User: The target is a C1q domain-containing protein from Mytilus.

Target sequence: MRAATLQTFLHLQQQIDNSTEQVVMTAHPSSSSTKTGIIKFDNVAFSVGIANLSAFKSSGKFVCEKEGLYLFSVSIVSATNHAYFSMYQNNNVLSYTYIGYNSNNPSTLRYTGTAVHALQLRLNDSVWVYYDVPFHVESGFWSTFTIAKIK

Starting minibinder: SKEELKELEKILKQRAKDFEKEFNVKIDMDSKISKDGKTLSLNYTFSNKKNGKPFTELEESEIVQKFIDFIFSSAQQ

Predicted starting complex, target first:
């Protein structure tokens, strides 16, 4: 093994993580459901830097433990045409995202909607995803909540 | 800061164009920075560039997942 290559890789990781405050999570719904309320991405495939992960799993809300600039991505696959979801920071809606008919995919049995936000978060700010109307949310790798602290 | 979000917006728009070229897809992107300068919102719509052949649900899900991975790796630099 080349020592210089390993050293360079570790150095780059540490420079990106000059934060020692790295926060990363990828999560999915553990089961498919059709309901209203907060969408729970309770099957966490990967996580770094989140102390209270169990609260996220149970509430569906990401609660900021380390202030900074975050990138959030939500991609939801649904069998319900013309569904939509909203994303919230605290009690403020950030966006509505349609899941449904696309002129390029008029005949599909599943539909995908994707939202991405970069947010400045303070301690205890919450970020969550909400069923605005009852719609089917596909579980597993089909639907994903991704979080990364950038700075 | 609002300047950081404007720079990030620029980077993410360019990454979307890079992804379109690499994966031969059309991406329609809307972006907005909030009045208080604390939020950058992006919405993406994916279309198949090959006329007359819509994505299957499996293809669309895979493309979106690759796009998210593509964007997140850029943002961590």
């Amino acid at each position: 093994m080349r020592a210089a290559t390993l050293q360079t890789f570790l150095h780059l990781q540490q420079q990106i993580d000059n934060s020692t405050e790295q926060v990363v999570m990828t999560a999915h719904p553990s089961s498919s459901s059709t309901k209203t309320g907060i969408i729970k991405f309770d099957n966490v495939a990967f996580s770094v830097g989140i102390a209270n992960l169990s609260a996220f799993k149970s509430s569906g809300k990401f609660v900021c433990e380390k202030e900074g600039l975050y990138l959030f991505s939500v991609s939801i696959v649904s069998a319900t045409n013309h569904a939509y979801f909203s994303m919230y920071q605290n009690n403020n809606v950030l966006s509505y995202t349609y899941i449904g008919y696309n002129s390029n995919n008029p005949s599909t049995l599943r539909y995908t909607g994707t939202a991405v936000h970069a947010l400045q978060l303070r301690l205890n700010d919450s970020v969550w995803v909400y069923y605005d109307v009852p719609f089917h949310v596909e579980s597993g790798f089909w639907s994903t909540f991704t979080i990364a602290k950038i700075k | 800061s609002k300047e950081e979000l404007k720079e990030l917006e620029k980077i993410l728009k360019q990454r979307a164009k890079d992804f379109e070229k690499e994966f031969n897809v059309k991406i329609d992107m809307d972006s907005k920075i909030s009045k208080d300068g604390k939020t950058l919102s992006l919405n993406y719509t994916f279309s198949n560039k090959k006329n007359g052949k819509p994505f299957t649900e499996l293809e669309e899900s895979e493309i979106v997942q690759k796009f998210i991975d593509f964007i997140f790796s850029s943002a961590q630099q």

Advisor: All structures and binding outcomes here are computed predictions, not measurements.

User: What does E57S do in the binder's second helix?

Advisor: It ranks far better than the start and becomes the running best. E57 rests against target R110, whereas S57 and neighbouring T56 form backbone hydrogen bonds with it. The binder shifts, meeting target Y111 while its E60 and S61 lose their packing. A smaller side chain may let the backbones approach.

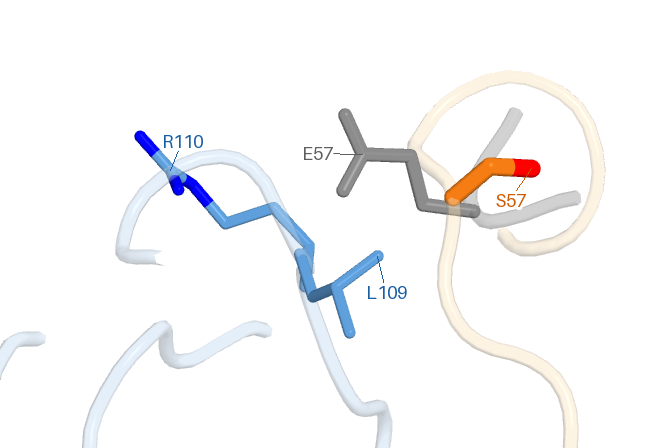
E57S near target L109 and R110, with the old side chain gray, the new one orange and target residues blue. Only one of the repeated predictions is pictured each time, with dashes for its possible hydrogen bonds; the text counts only contacts that most of the models share.

User: And L8V, in the first helix?

Advisor: This variant scores below the running best. L8 sits against target I150, which the shorter valine only grazes, so this hydrophobic patch probably needs leucine's reach.

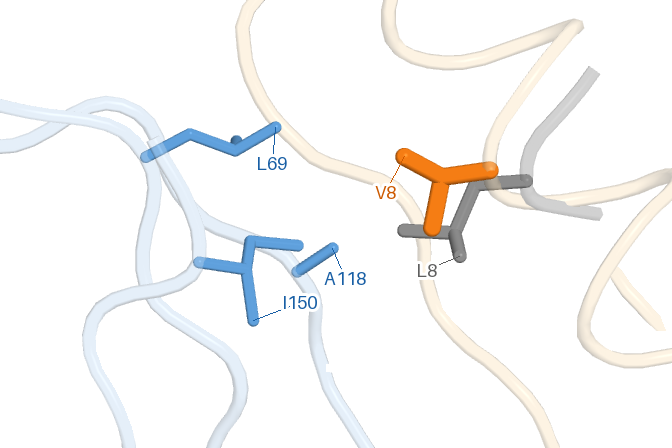
L8V beside target L69, A118 and I150.

User: What about L42M+L58E+Q65N?

Advisor: It ranks worse. In the binder's second strand, M42 keeps its backbone bond to target V116 but loses the packing. In the second helix, E58 retains target W142 but not R110, and N65 lacks glutamine's hydrogen bond to target T144. The binder also moves, and no single change can be blamed.

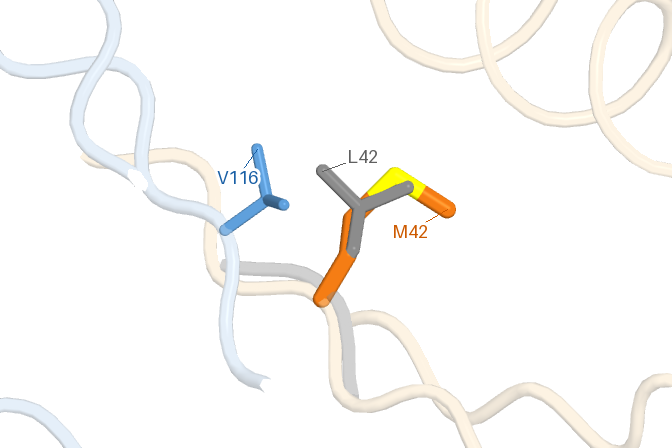
L42M next to target V116.

User: How does the loop change F55V fare?

Advisor: Worse than the running best. Phenylalanine and valine both merely brush the target around R110, so the contacts don't explain the drop.

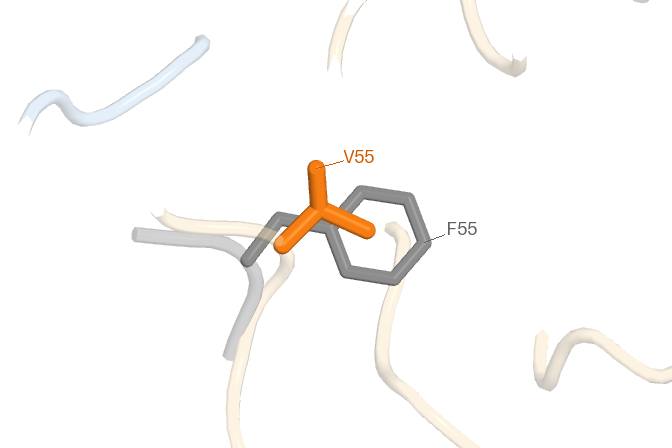
F55V, with no target residue close enough to draw.

User: What happens with T39A+P54K+Q65N?

Advisor: The variant scores below the running best. Alanine in the second strand loosens the contact with target L119, the loop lysine meets target Y111 where proline met Y101, and N65 again forgoes the bond to target T144. Their separate effects are unclear.

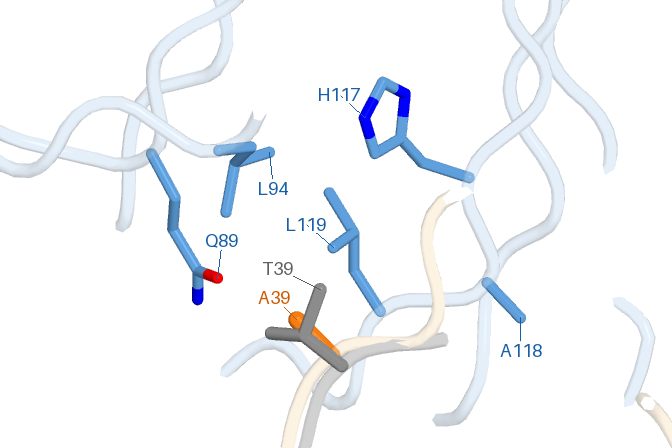
T39A among target Q89, L94, H117, A118 and L119.

User: And L40Y+S41Q+I71F?

Advisor: It ranks far worse, with no reliable binding arrangement predicted. In the running best, L40 pairs with and lies against target A118, S41 hydrogen-bonds to target H117, and I71 skims target L71. Bulkier side chains may crowd the strand pairing.

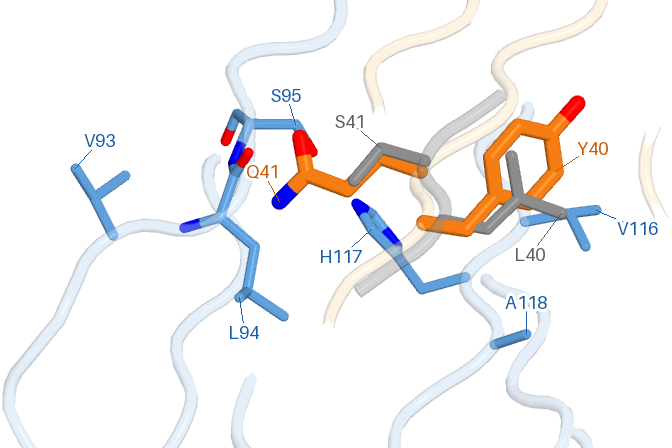
L40Y and S41Q overlaid on the earlier pose, near target V93–S95 and V116–A118.

User: What does E4D+N43Y+F72R give?

Advisor: A far worse rank, and an uncertain placement. E4 ordinarily forms a salt bridge with target K151, and N43 a hydrogen bond with target T97. The binder's F72 nestles among target L71, F72, S73 and T146–A148, a largely nonpolar patch where a charge is plausibly costly.

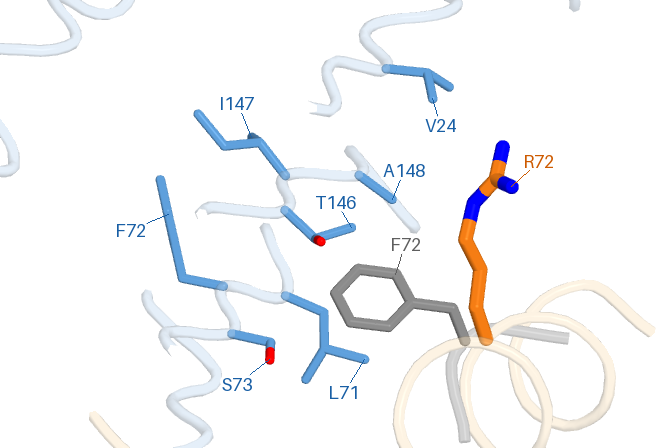
F72R overlaid on the earlier pose, among target V24, L71–S73 and T146–A148.

User: How about L40E+N43H+Q65R?

Advisor: This scores far below the running best and cannot be placed with confidence. It puts a charge where leucine covers target A118 and replaces the hydrogen-bond partners of target T97 and T144. Any of these could be responsible.

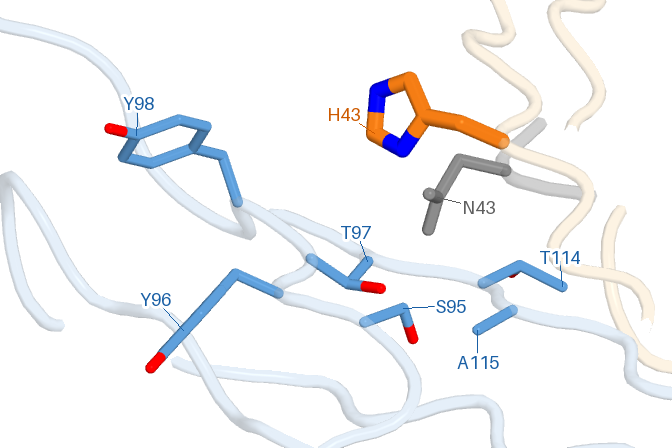
N43H overlaid on the earlier pose, near target S95–Y98, T114 and A115.

User: And E4L+K38R+F72T?

Advisor: It ranks far worse, without a dependable pose. Leucine cannot form the salt bridge to target K151, R38 replaces a loop lysine whose backbone bonds to target Q120, and threonine is too small to fill phenylalanine's place. Both variants replacing binder F72 fare badly, suggesting it matters, though neither isolates it.

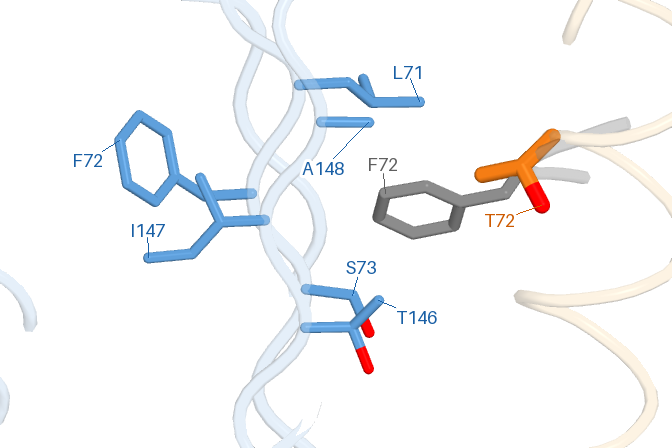
F72T overlaid on the earlier pose, among target L71–S73 and T146–A148.

User: What does E4Q do alone?

Advisor: It ranks worse. Neutral glutamine gives up the salt bridge and hardly reaches target K151. Backbone bonds from binder Y44 to target T114 and from binder T56 to target R110 also vanish, despite new packing elsewhere, so the cost may extend beyond the charge.

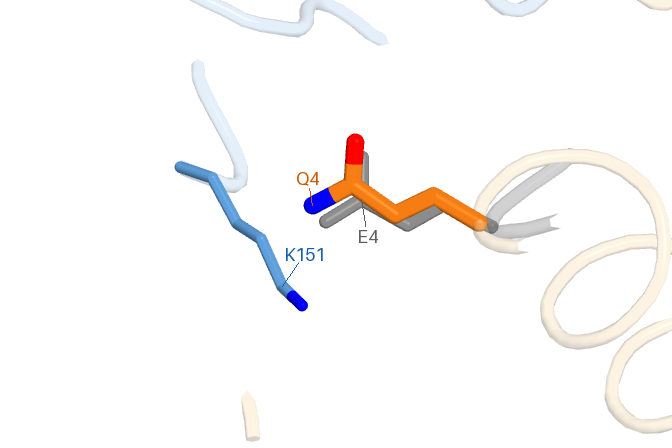
E4Q beside target K151.

User: What about T39A+Q65N+I68L?

Advisor: This scores above the running best and replaces it. In the second helix, L68 keeps isoleucine's contact with target S73 and adds T114. As the binder shifts, its F46 also reaches T114 and its N43 bonds to the backbone of target Y96. Contacts with target L119, T144, R110 and Y111 weaken or disappear. T39A and Q65N ranked worse alongside P54K, so I68L may be helping, but it is not isolated.

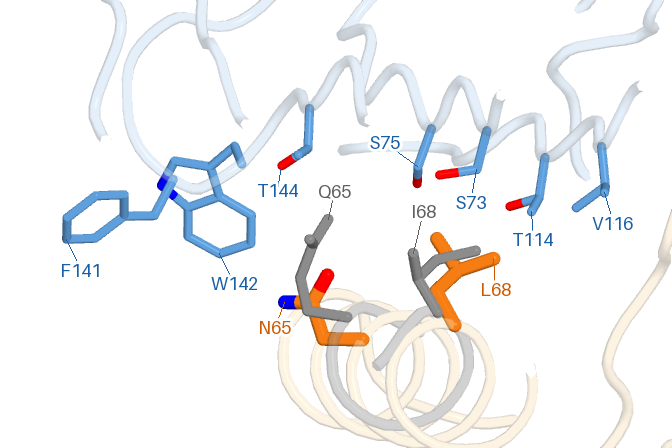
I68L and Q65N near target S73, S75, T114, V116, F141, W142 and T144.

User: Building on that, M29S+K38R+L58F?

Advisor: The variant ranks better and is carried forward. R38 keeps lysine's backbone bond to target Q120, adds another hydrogen bond there, and lies along Q120 and R122 despite the like charge. Position 29, in the first strand, has no lasting target contact either way, and F58, like leucine, only brushes target W142. Arginine is a plausible contributor, though the changes come together.

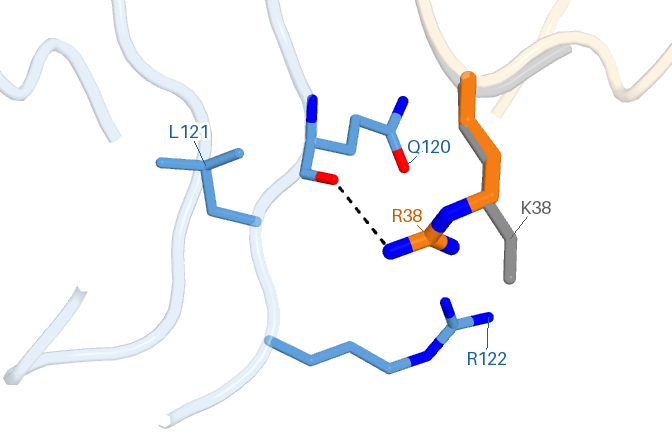
K38R beside target Q120, L121 and R122.

User: How does L42M+Y44F+F58E compare?

Advisor: It scores about level, so the running best stays. M42 and F44 preserve the strand's backbone bonds but lose packing against target V116 and T114, respectively. E58 sits closer against target W142, perhaps compensating.

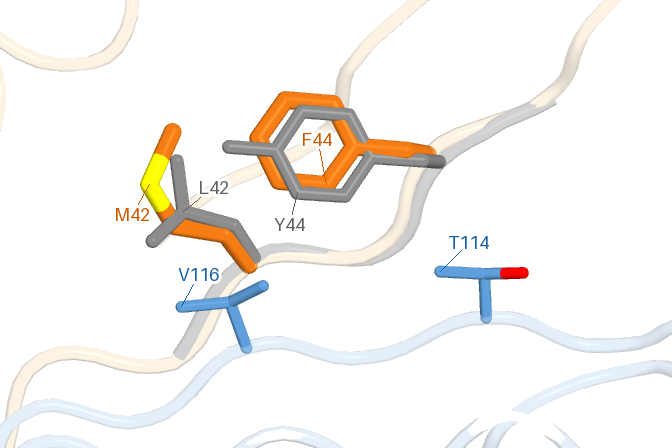
L42M and Y44F beside target T114 and V116.

User: And E4D+L5E+E60A?

Advisor: That ranks far worse. D4 keeps the salt bridge to target K151, and E5 gains contact with target A118 and a hydrogen bond to Q120. But A60 largely lets go of target T112, binder V64 and L68 leave target T114, and S57 loses its bond to target R110. The second helix's loosening may outweigh the gains.

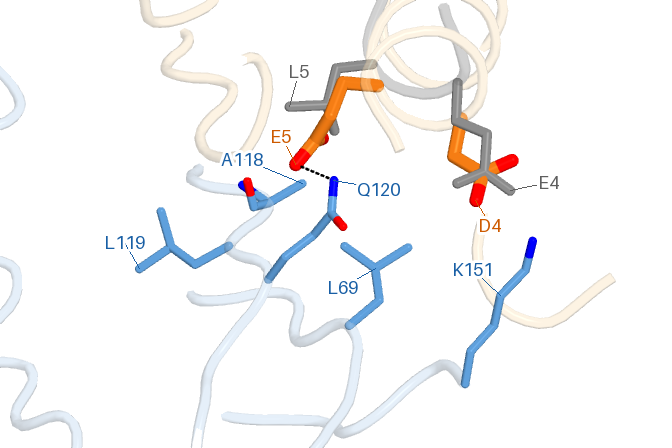
L5E and E4D near target L69, A118–Q120 and K151.

User: What comes of E4L+L42M+F55M?

Advisor: It ranks about the same and is not kept. L4 drops the salt bridge to target K151, M42 keeps leucine's contacts with target V116, and M55 just reaches target T108. New contacts from binder G37 to target Q120 and binder A75 to target I150 may offset the loss, so the bridge seems dispensable here.

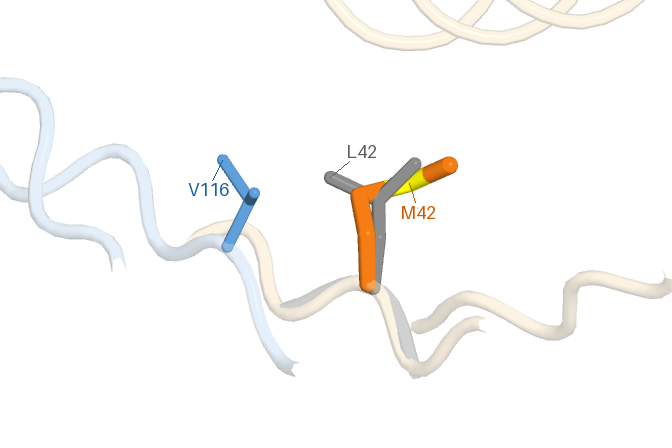
L42M alongside target V116.

User: What about F55H+S57W+N65R?

Advisor: The ranking hardly moves, and the running best stands. Serine's hydrogen bonds to target T108 and R110 give way to tryptophan's packing against target R110 and W142, apparently an even trade. H55 and R65 make little or no contact. Small size is thus not the only option at binder position 57.

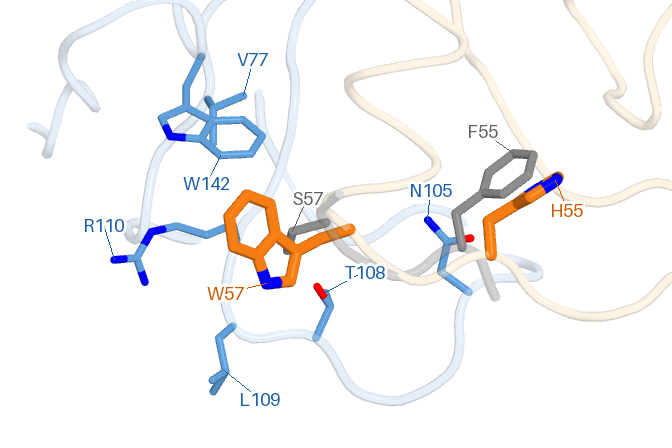
S57W and F55H near target V77, N105, T108–R110 and W142.

User: And A39V?

Advisor: It scores below the running best. Valine presses against target L94 and L119, which alanine only skims, but binder K32 loses its hydrogen bond to the L94 backbone. The branched side chain may hold the neighbouring strand away.

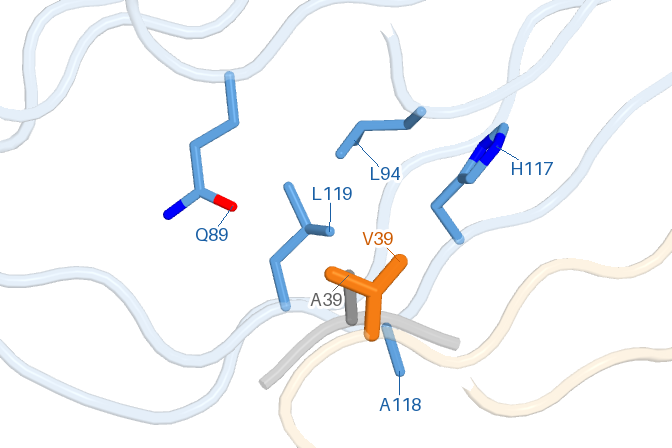
A39V among target Q89, L94, H117, A118 and L119.

User: How does R38Q+F46S+S57L do?

Advisor: Far worse, with no trustworthy pose. It removes the arginine lying along target Q120 and R122, the ring against target T114, and the hydroxyl near target T108. Their individual costs cannot be separated.

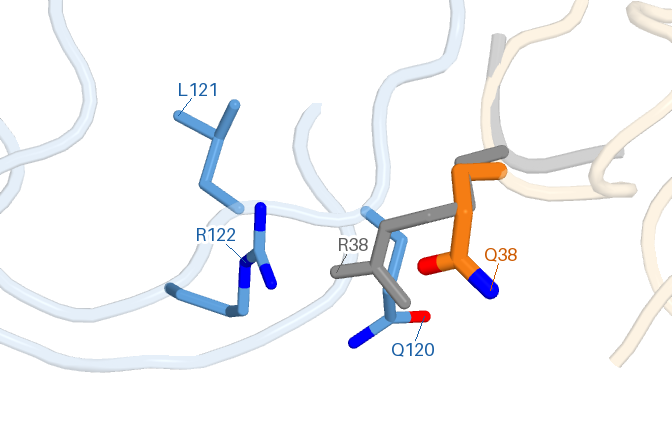
R38Q beside target Q120, L121 and R122.

User: Which design is best overall?

Advisor: The one carrying M29S+K38R+T39A+E57S+L58F+Q65N+I68L, which ranks far better than the start and has a confidently predicted interface.

Final sequence: SKEELKELEKILKQRAKDFEKEFNVKIDSDSKISKDGRALSLNYTFSNKKNGKPFTSFEESEIVNKFLDFIFSSAQQ

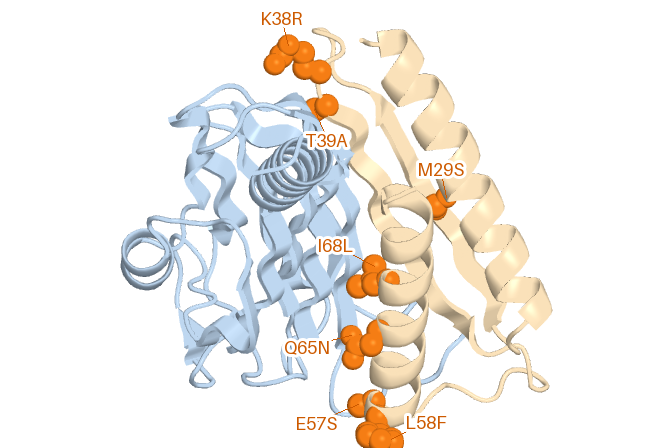
The final complex, with the target pale blue, the binder pale orange and changed side chains as orange spheres.

User: What does this target want from a binder?

Advisor: The predictions favor a strand whose backbone, at binder positions 40, 42 and 44, pairs with target A118, V116 and T114. Hydrophobic or aromatic side chains at 40, 42, 44 and 46 cover those residues, while small polar S41 and N43 bond to target H117 and T97. Arginine appears to suit 38, and alanine is preferred to valine at 39.

On the second helix, they favor F72 in the patch around target L71, V64 and L68 against target T114, and E60 against target T112. Serine at 57 clearly beats glutamate, although tryptophan is tolerated in combination. On the first helix, leucine is preferred to valine at 8, and glutamate to glutamine at 4, facing target K151.

The predictions argue against shrinking or charging binder position 72, putting bulk or charge at 40, and loosening the contacts around target T114, though these warnings rest on combined changes.